A binder at this site faces a mixed chemical problem: exposed strand edges offer backbone hydrogen bonds, while nonpolar side chains lie close to charged arginine and aspartate. The target is the circadian clock protein KaiB from Nocardioides sp., and the binder is a 78-residue minibinder. All structures and binding effects here are computed, not measured.

Target sequence: MSTHLFRLFVAGASPRSFRAQQSLEALVAAALPDEREVIEVIDVLERPDLAEEAGVVATPLVVRERPLPTRRVVGDLSDPFRLADALGLDRPLRSISKERPT

Starting binder: MDIEKLSPEEKRDLLNKIVKKYMEEIAKFNPIGEVLAIIYEGFVIEITPTEKGELRLDLINEDGNPIYTLLKPKKELQ

Backbone model:
């Protein structure tokens, strides 16, 4: 059983932070419906130590820690196709789009 | 450090230093969209687009409240 581990860094408990969290959660649920996944949300205002350890320079930042290799993406997360591609999660989206058996 | 005790000039200088560092470092990441905040050494700048197409940069204290604001053209952070 493989586990996908994501960390989402945000700055403050704001509507923009919540939308970033919702965007990631929706994508992971759609892309990995039958997988174990963990999404850890870290507020850099509450945990500046964790942000420094991770080298966070901007938010929202998503880090896929598992599976290796690690992937990092920064900026607005509202485009699910860009986010999925950047995080290597495009298998179910490809199934939805055009990959039909012939 | 208590950033609320900084003079307005010191707050501006801190904000500009943080923006400069961000511009040097962001190329190392995979940007897929506009950033909402810049982080440096525990300091936070929130970025909000204005109706006139500029970016409002707010230096944020530990409680999440802005204590200094500067407007910059979008090109300056691209």
């Amino acid at each position: 059983m493989s586990t996908h581990l994501f960390r989402l860094f945000v700055a403050g408990a704001s509507p923009r932070s919540f939308r970033a969290q919702q965007s990631l959660e929706a994508l992971v649920a759609a892309a990995l419906p039958d997988e174990r996944e963990v999404i850890e949300v870290i507020d850099v205002l509450e945990r500046p130590d964790l942000a420094e350890e991770a080298g966070v320079v901007a938010t929202p930042l998503v880090v896929r820690e598992r599976p290796l290799p690690t992937r990092r993406v920064v900026g607005d997360l509202s485009d699910p196709f860009r986010l999925a591609d950047a995080l290597g999660l495009d298998r179910p989206l490809r199934s939805i789009s055009k990959e039909r058996p012939t | 450090m208590d950033i609320e005790k900084l003079s307005p000039e010191e707050k501006r200088d801190l904000l500009n230093k943080i923006v400069k560092k961000y511009m040097e470092e962001i190329a190392k990441f995979n940007p897929i969209g506009e950033v909402l905040a810049i982080i440096y050494e525990g300091f936070v700048i929130e970025i909000t687009p204005t109706e006139k197409g500029e970016l409002r940069l707010d230096l944020i204290n530990e409680d999440g409240n802005p204590i200094y604001t500067l407007l910059k053209p979008k090109k300056e952070l691209q």

In this first baseline, binder Leu36, Ala37 and Ile39 pair with the backbone of target Val57 and Thr59. The preceding binder loop hydrogen-bonds to target Val74 and Asp76.

## Trial 1

Relative to the baseline, changing glutamate 25 to arginine and leucine 36 to tyrosine makes the predicted interaction stronger. In the first helix, Arg25 rests against target Val57, which glutamate only grazed. On the first strand, Tyr36 keeps leucine's contacts with target Arg16, Thr59 and Pro60, and adds packing and a hydrogen bond to Asp76. A ring with a hydroxyl plausibly suits these partly polar surroundings, though either change could be responsible. Both carry forward.

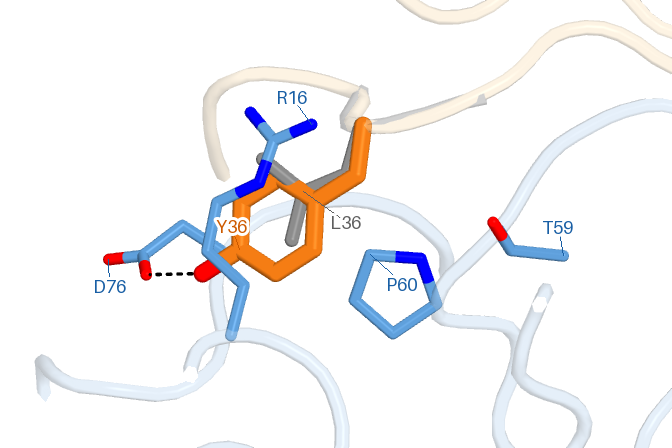
Leucine 36 to tyrosine near target Arg16, Thr59, Pro60 and Asp76, with the old side chain gray, the new orange and the target blue. Dashes in these pictures mark polar contacts in a single prediction; the text follows the consensus of the predictions, so the two can differ.

## Trial 2

When proline 31 to valine is introduced, predicted binding improves. Valine packs against target Val74, which proline hardly reached. Its loop neighbors Asn30 and Ile32 gain backbone bonds to target Val74 and Asp76, although Ile32 loses its bond to Arg82 and Tyr36 leaves Asp76. Removing proline's ring probably lets the loop settle along the target strand. Val31 joins the baseline.

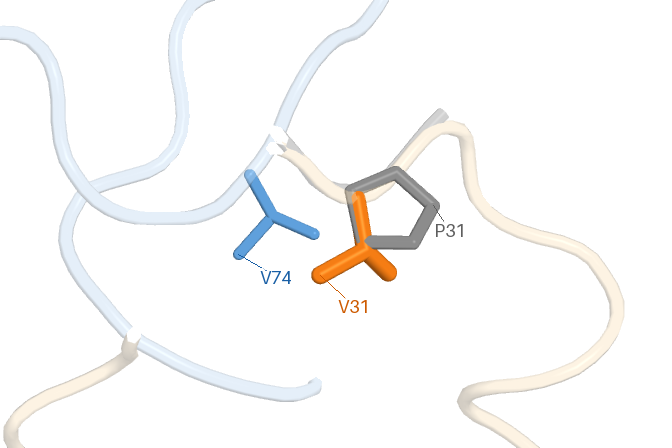
Proline 31 to valine beside target Val74.

## Trial 3

A quick pass on isoleucine 32 to aspartate with alanine 37 to valine: the pair seems to hurt predicted binding badly. Ile32 covered target Val73 and Leu83, whereas aspartate finds no lasting partner, perhaps because burying its charge is costly. The binder repositions, with Val37 pairing with target Arg72 and Val74 instead of Thr59. The baseline stands.

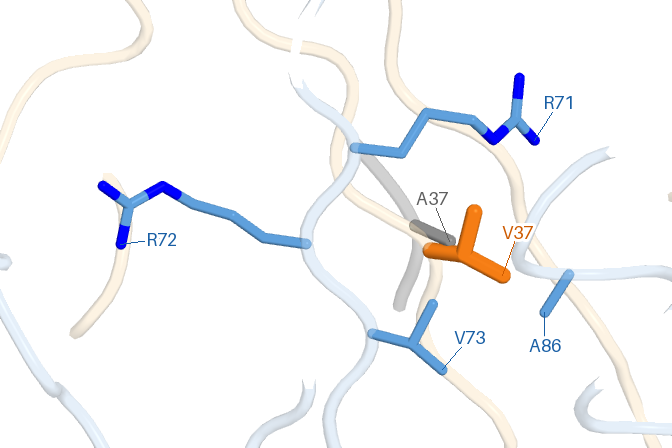
Alanine 37 to valine near target Arg71, Arg72, Val73 and Ala86, with the old binder overlaid on the new pose.

## Trial 4

Changing tyrosine 36 to arginine and isoleucine 38 to valine within the first strand strongly disfavors predicted binding. Tyr36 had contacted target Ala11, Arg16, Ser17, Thr59 and Pro60, while Ile38 was peripheral. The variant cannot be placed reliably, so any explanation is tentative, but arginine may be repelled by target Arg16. Neither change is kept.

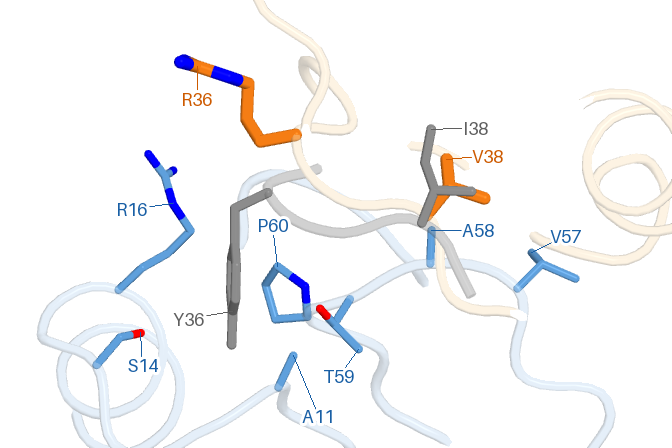
Tyrosine 36 to arginine and isoleucine 38 to valine near target Arg16, Val57, Ala58 and Thr59.

## Trial 5

Changing asparagine 30 to glutamate and isoleucine 32 to leucine yields a binder predicted to grip much less firmly. Glu30 keeps the backbone bond to target Val74 and reaches Ala86. Leu32 retains isoleucine's contacts except packing on Asp76. Such small differences leave the large decline unexplained. The baseline stays.

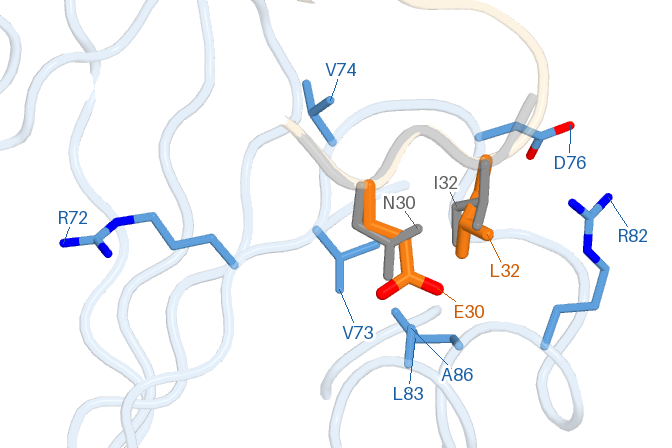
Isoleucine 32 to leucine and asparagine 30 to glutamate near target Val73, Val74, Leu83 and Ala86.

## Trial 6

Relative to the baseline, isoleucine 32 to leucine with glutamate 34 to serine makes the modelled interaction far weaker. Leucine behaves as before, and Ser34 preserves the backbone bond to target Asp76. Binder Tyr36 loses its bond to Ala11 and packing on Ser17. Leucine's recurrence suggests that branching matters at 32, but it is never tested alone. Both changes are dropped.

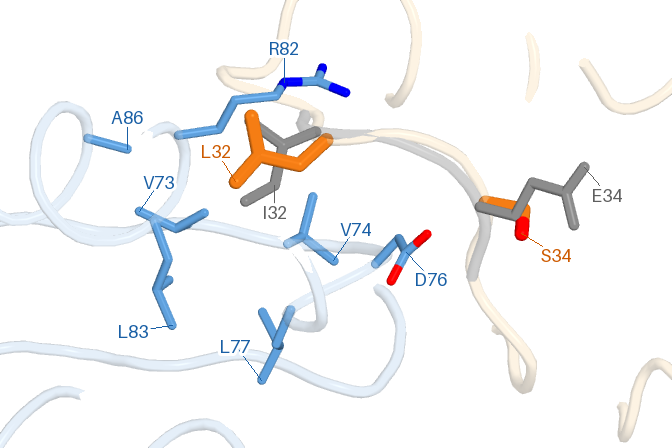
Isoleucine 32 to leucine and glutamate 34 to serine near target Val73, Asp76, Arg82 and Leu83.

## Trial 7

When glutamate 34 to lysine and isoleucine 47 to threonine are introduced, predicted binding declines sharply. Their backbone bonds, to target Asp76 and Arg16 respectively, survive, but lysine forms no salt bridge with Asp76. The loop gains contacts with target Arg72 and Val73, while Tyr36 slips as in trial 6. No clear cause emerges, and the baseline remains.

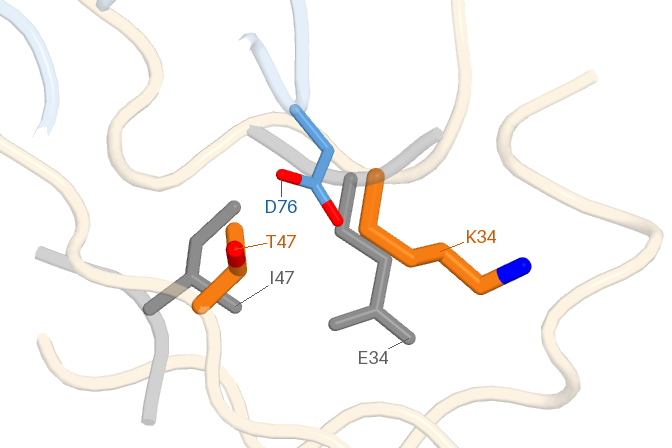
Glutamate 34 to lysine and isoleucine 47 to threonine, with target Asp76.

## Trial 8

A first look at isoleucine 32 to proline with glycine 33 to glutamate suggests much poorer predicted binding. Proline lacks an amide hydrogen, and position 32 loses its backbone bonds and nonpolar packing. Glu33 loses even glycine's faint contacts, and binder Phe29 leaves target Val57, Leu61 and Val74. Either change could distort the loop, and neither is retained.

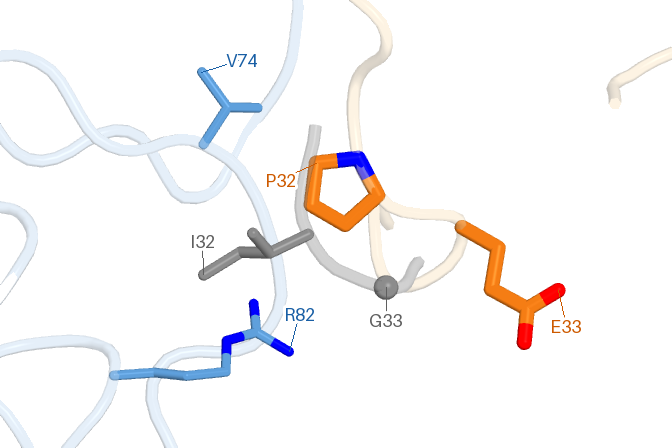
Isoleucine 32 to proline and glycine 33 to glutamate near target Val74 and Arg82, with the old binder overlaid on the new pose.

## Trial 9

Asparagine 30 to valine and tyrosine 36 to tryptophan, both at the interface, heavily disfavor computed binding. Val30 adds contacts with target Arg72 and Ala86. Trp36 still lies against Arg16 and Pro60 but loses Ala11 and Ser17, and binder Ile47 loses its bond to Arg16. The bulkier ring, lacking a hydroxyl, may fit less well. The baseline is unchanged.

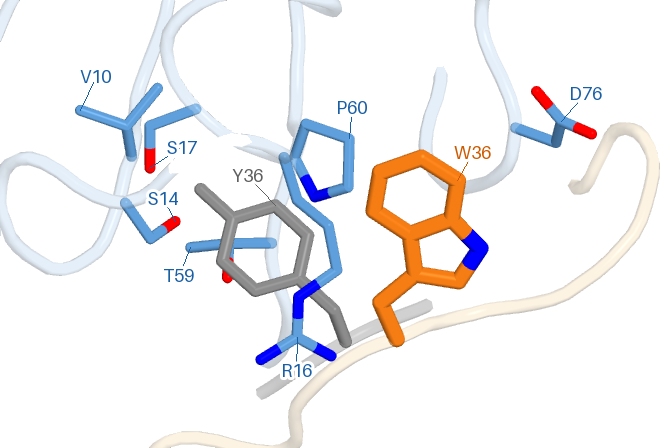
Tyrosine 36 to tryptophan near target Arg16, Ser17, Thr59 and Pro60.

## Trial 10

Changing phenylalanine 29 to lysine and glutamate 34 to aspartate yields a binder expected to grip more firmly. Lys29 gives up phenylalanine's packing on target Val57, Leu61 and Val74, but binder Tyr22 now reaches Val57, and Ile26 covers both valines. Asp34 keeps the backbone bond to target Asp76, although Ile32 loses that residue and Tyr36 its bond to Ala11. Removing the ring may let the helix sit closer, but neither change is isolated. Both enter the baseline.

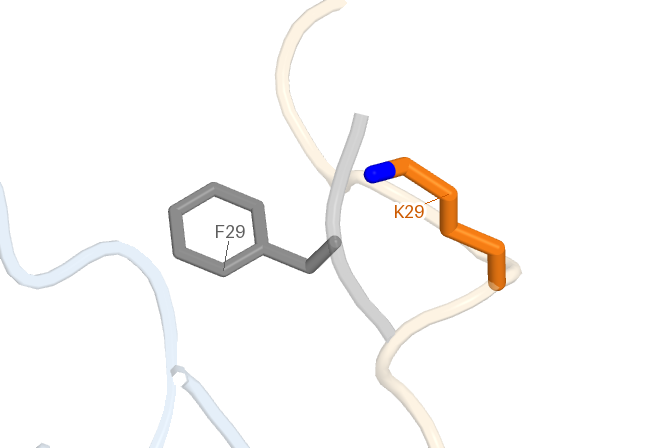
Phenylalanine 29 to lysine, with the old binder overlaid on the new pose and no target residue close enough to draw.

## Trial 11

Compared with this baseline, tyrosine 22 to isoleucine and alanine 37 to proline make the predicted interaction far weaker. Tyr22 had covered target Val57 and Ala58, and Ala37 paired with Thr59. No trustworthy pose emerges. Proline plausibly interrupts the strand pairing, and the lost ring may contribute. Both are discarded.

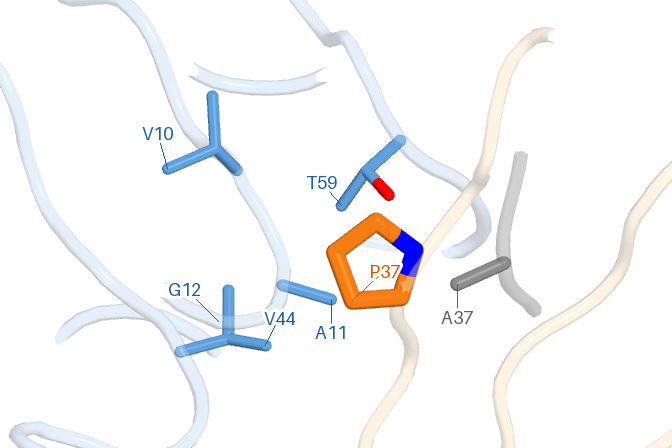
Alanine 37 to proline near target Ala11, Val44 and Thr59, with the variant overlaid on the earlier pose.

## Trial 12

When isoleucine 32 to aspartate and alanine 37 to threonine are introduced, modelled binding falls steeply. As in trial 3, aspartate abandons the nonpolar patch and the binder shifts, with residue 37 trading target Thr59 for Arg72 and Val74. The baseline holds.

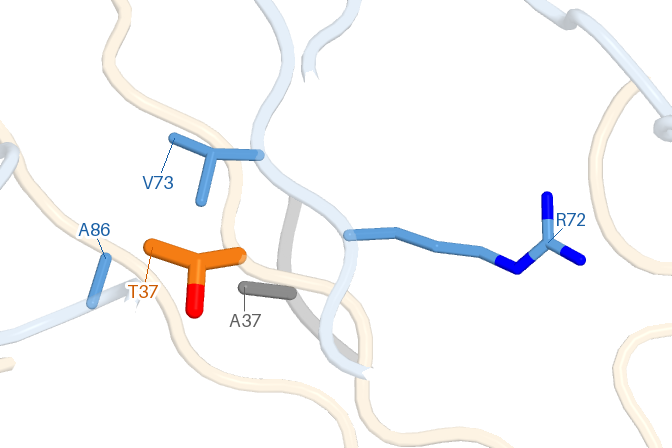
Alanine 37 to threonine near target Arg72, Val73 and Ala86, with the old binder overlaid on the new pose.

## Trial 13

A quick pass on asparagine 30 to leucine with alanine 37 to leucine: they seem to hurt predicted binding. Position 30 loses target Arg72 and Val74, which Leu37 takes over in a different pose. This shift occurs with Ile32 intact, suggesting that larger side chains at 37 fit the original arrangement poorly. Neither change stays.

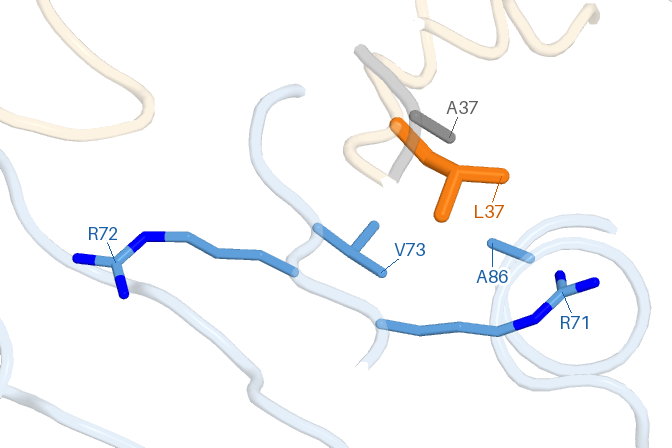
Alanine 37 to leucine near target Arg71, Arg72, Val73 and Ala86, with the old binder overlaid on the new pose.

## Trial 14

Valine 31 to threonine and isoleucine 39 to leucine, within the binding region, strongly disfavor predicted binding. The more polar Thr31 only skims target Val74, and Leu39 swaps Ala58 for Val56. Binder Arg25, Ile26 and Asn30 also lose packing, which apparently outweighs a new salt bridge from binder Glu46 to target Arg16. The baseline is retained.

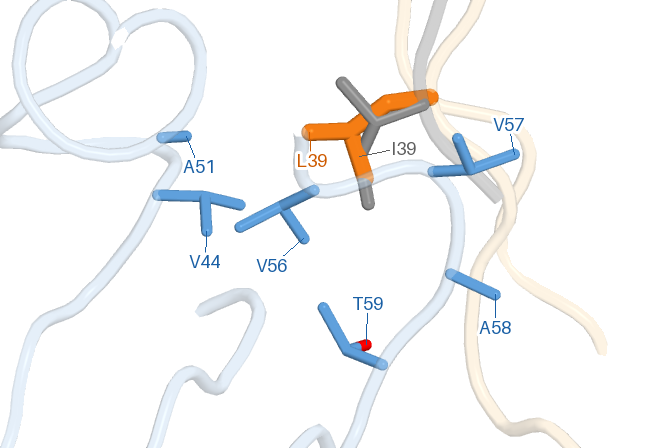
Isoleucine 39 to leucine near target Val44, Val56, Val57 and Ala58.

## Trial 15

Threonine 48 to phenylalanine yields a binder predicted to grip about as firmly. On the second strand, the ring lies against target Arg16, which threonine scarcely met. Covering a flexible, probably exposed side chain may be worth little. Thr48 stays.

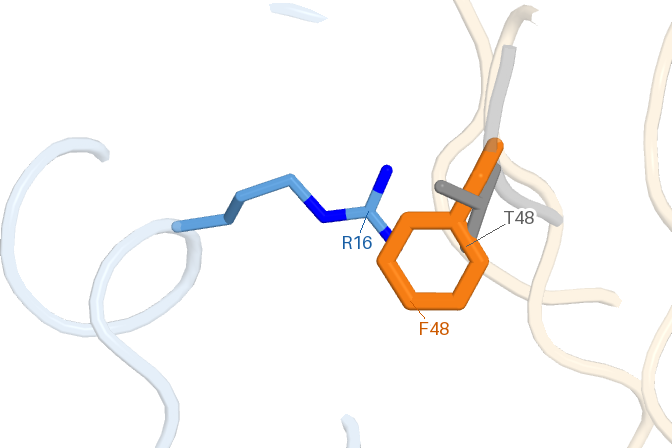
Threonine 48 to phenylalanine beside target Arg16.

## Trial 16

Relative to the baseline, tyrosine 22 to leucine and asparagine 30 to tryptophan make the computed interaction far weaker. The binder repositions, and both residues lose their hold: 22 on target Val57 and Ala58, and 30 on Arg72 and Val74. Leucine may be too short, or tryptophan too bulky. Neither is adopted.

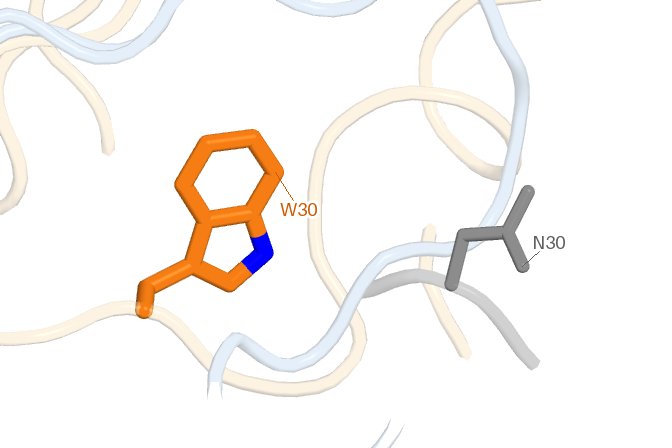
Asparagine 30 to tryptophan, with the old binder overlaid on the new pose and no target residue close enough to draw.

## What this target wants

The best design comes from trial 10 and carries Arg25, Lys29, Val31, Asp34 and Tyr36. Its interface is confidently modelled, and its predicted binding far exceeds that of the start.

Final binder: MDIEKLSPEEKRDLLNKIVKKYMERIAKKNVIGDVYAIIYEGFVIEITPTEKGELRLDLINEDGNPIYTLLKPKKELQ

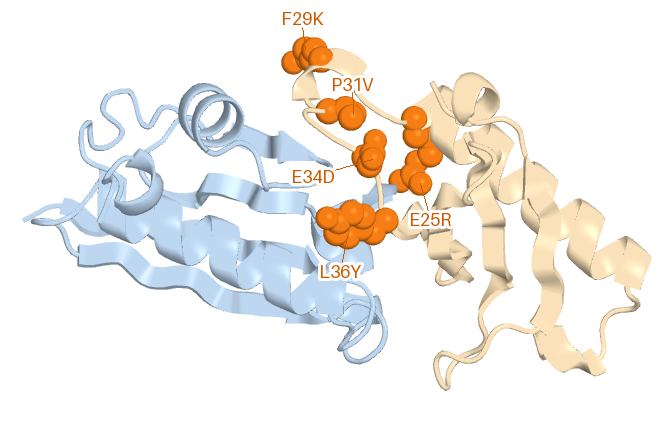
The final complex, with the target pale blue, the binder pale orange and changed side chains as orange spheres.

The predictions favor backbone pairing along two stretches: binder 36, 37 and 39 with target Val57 and Thr59, and binder 30, 32 and 34 with target Val74 and Asp76. Around these, they favor nonpolar packing from Val31 on target Val74, Ile32 on Val73 and Leu83, and Tyr22, Ile26 and Ile39 on Val57. Position 36 does best with tyrosine beside target Arg16 and Pro60, position 37 with small alanine, and position 30 with asparagine. Position 29 need not be aromatic.

Though mostly drawn from paired changes, the predictions argue against proline in the pairing segments, charge at 32, arginine or tryptophan at 36, and bulk at 37. Even leucine for isoleucine warrants caution, and an added contact does not by itself improve predicted binding.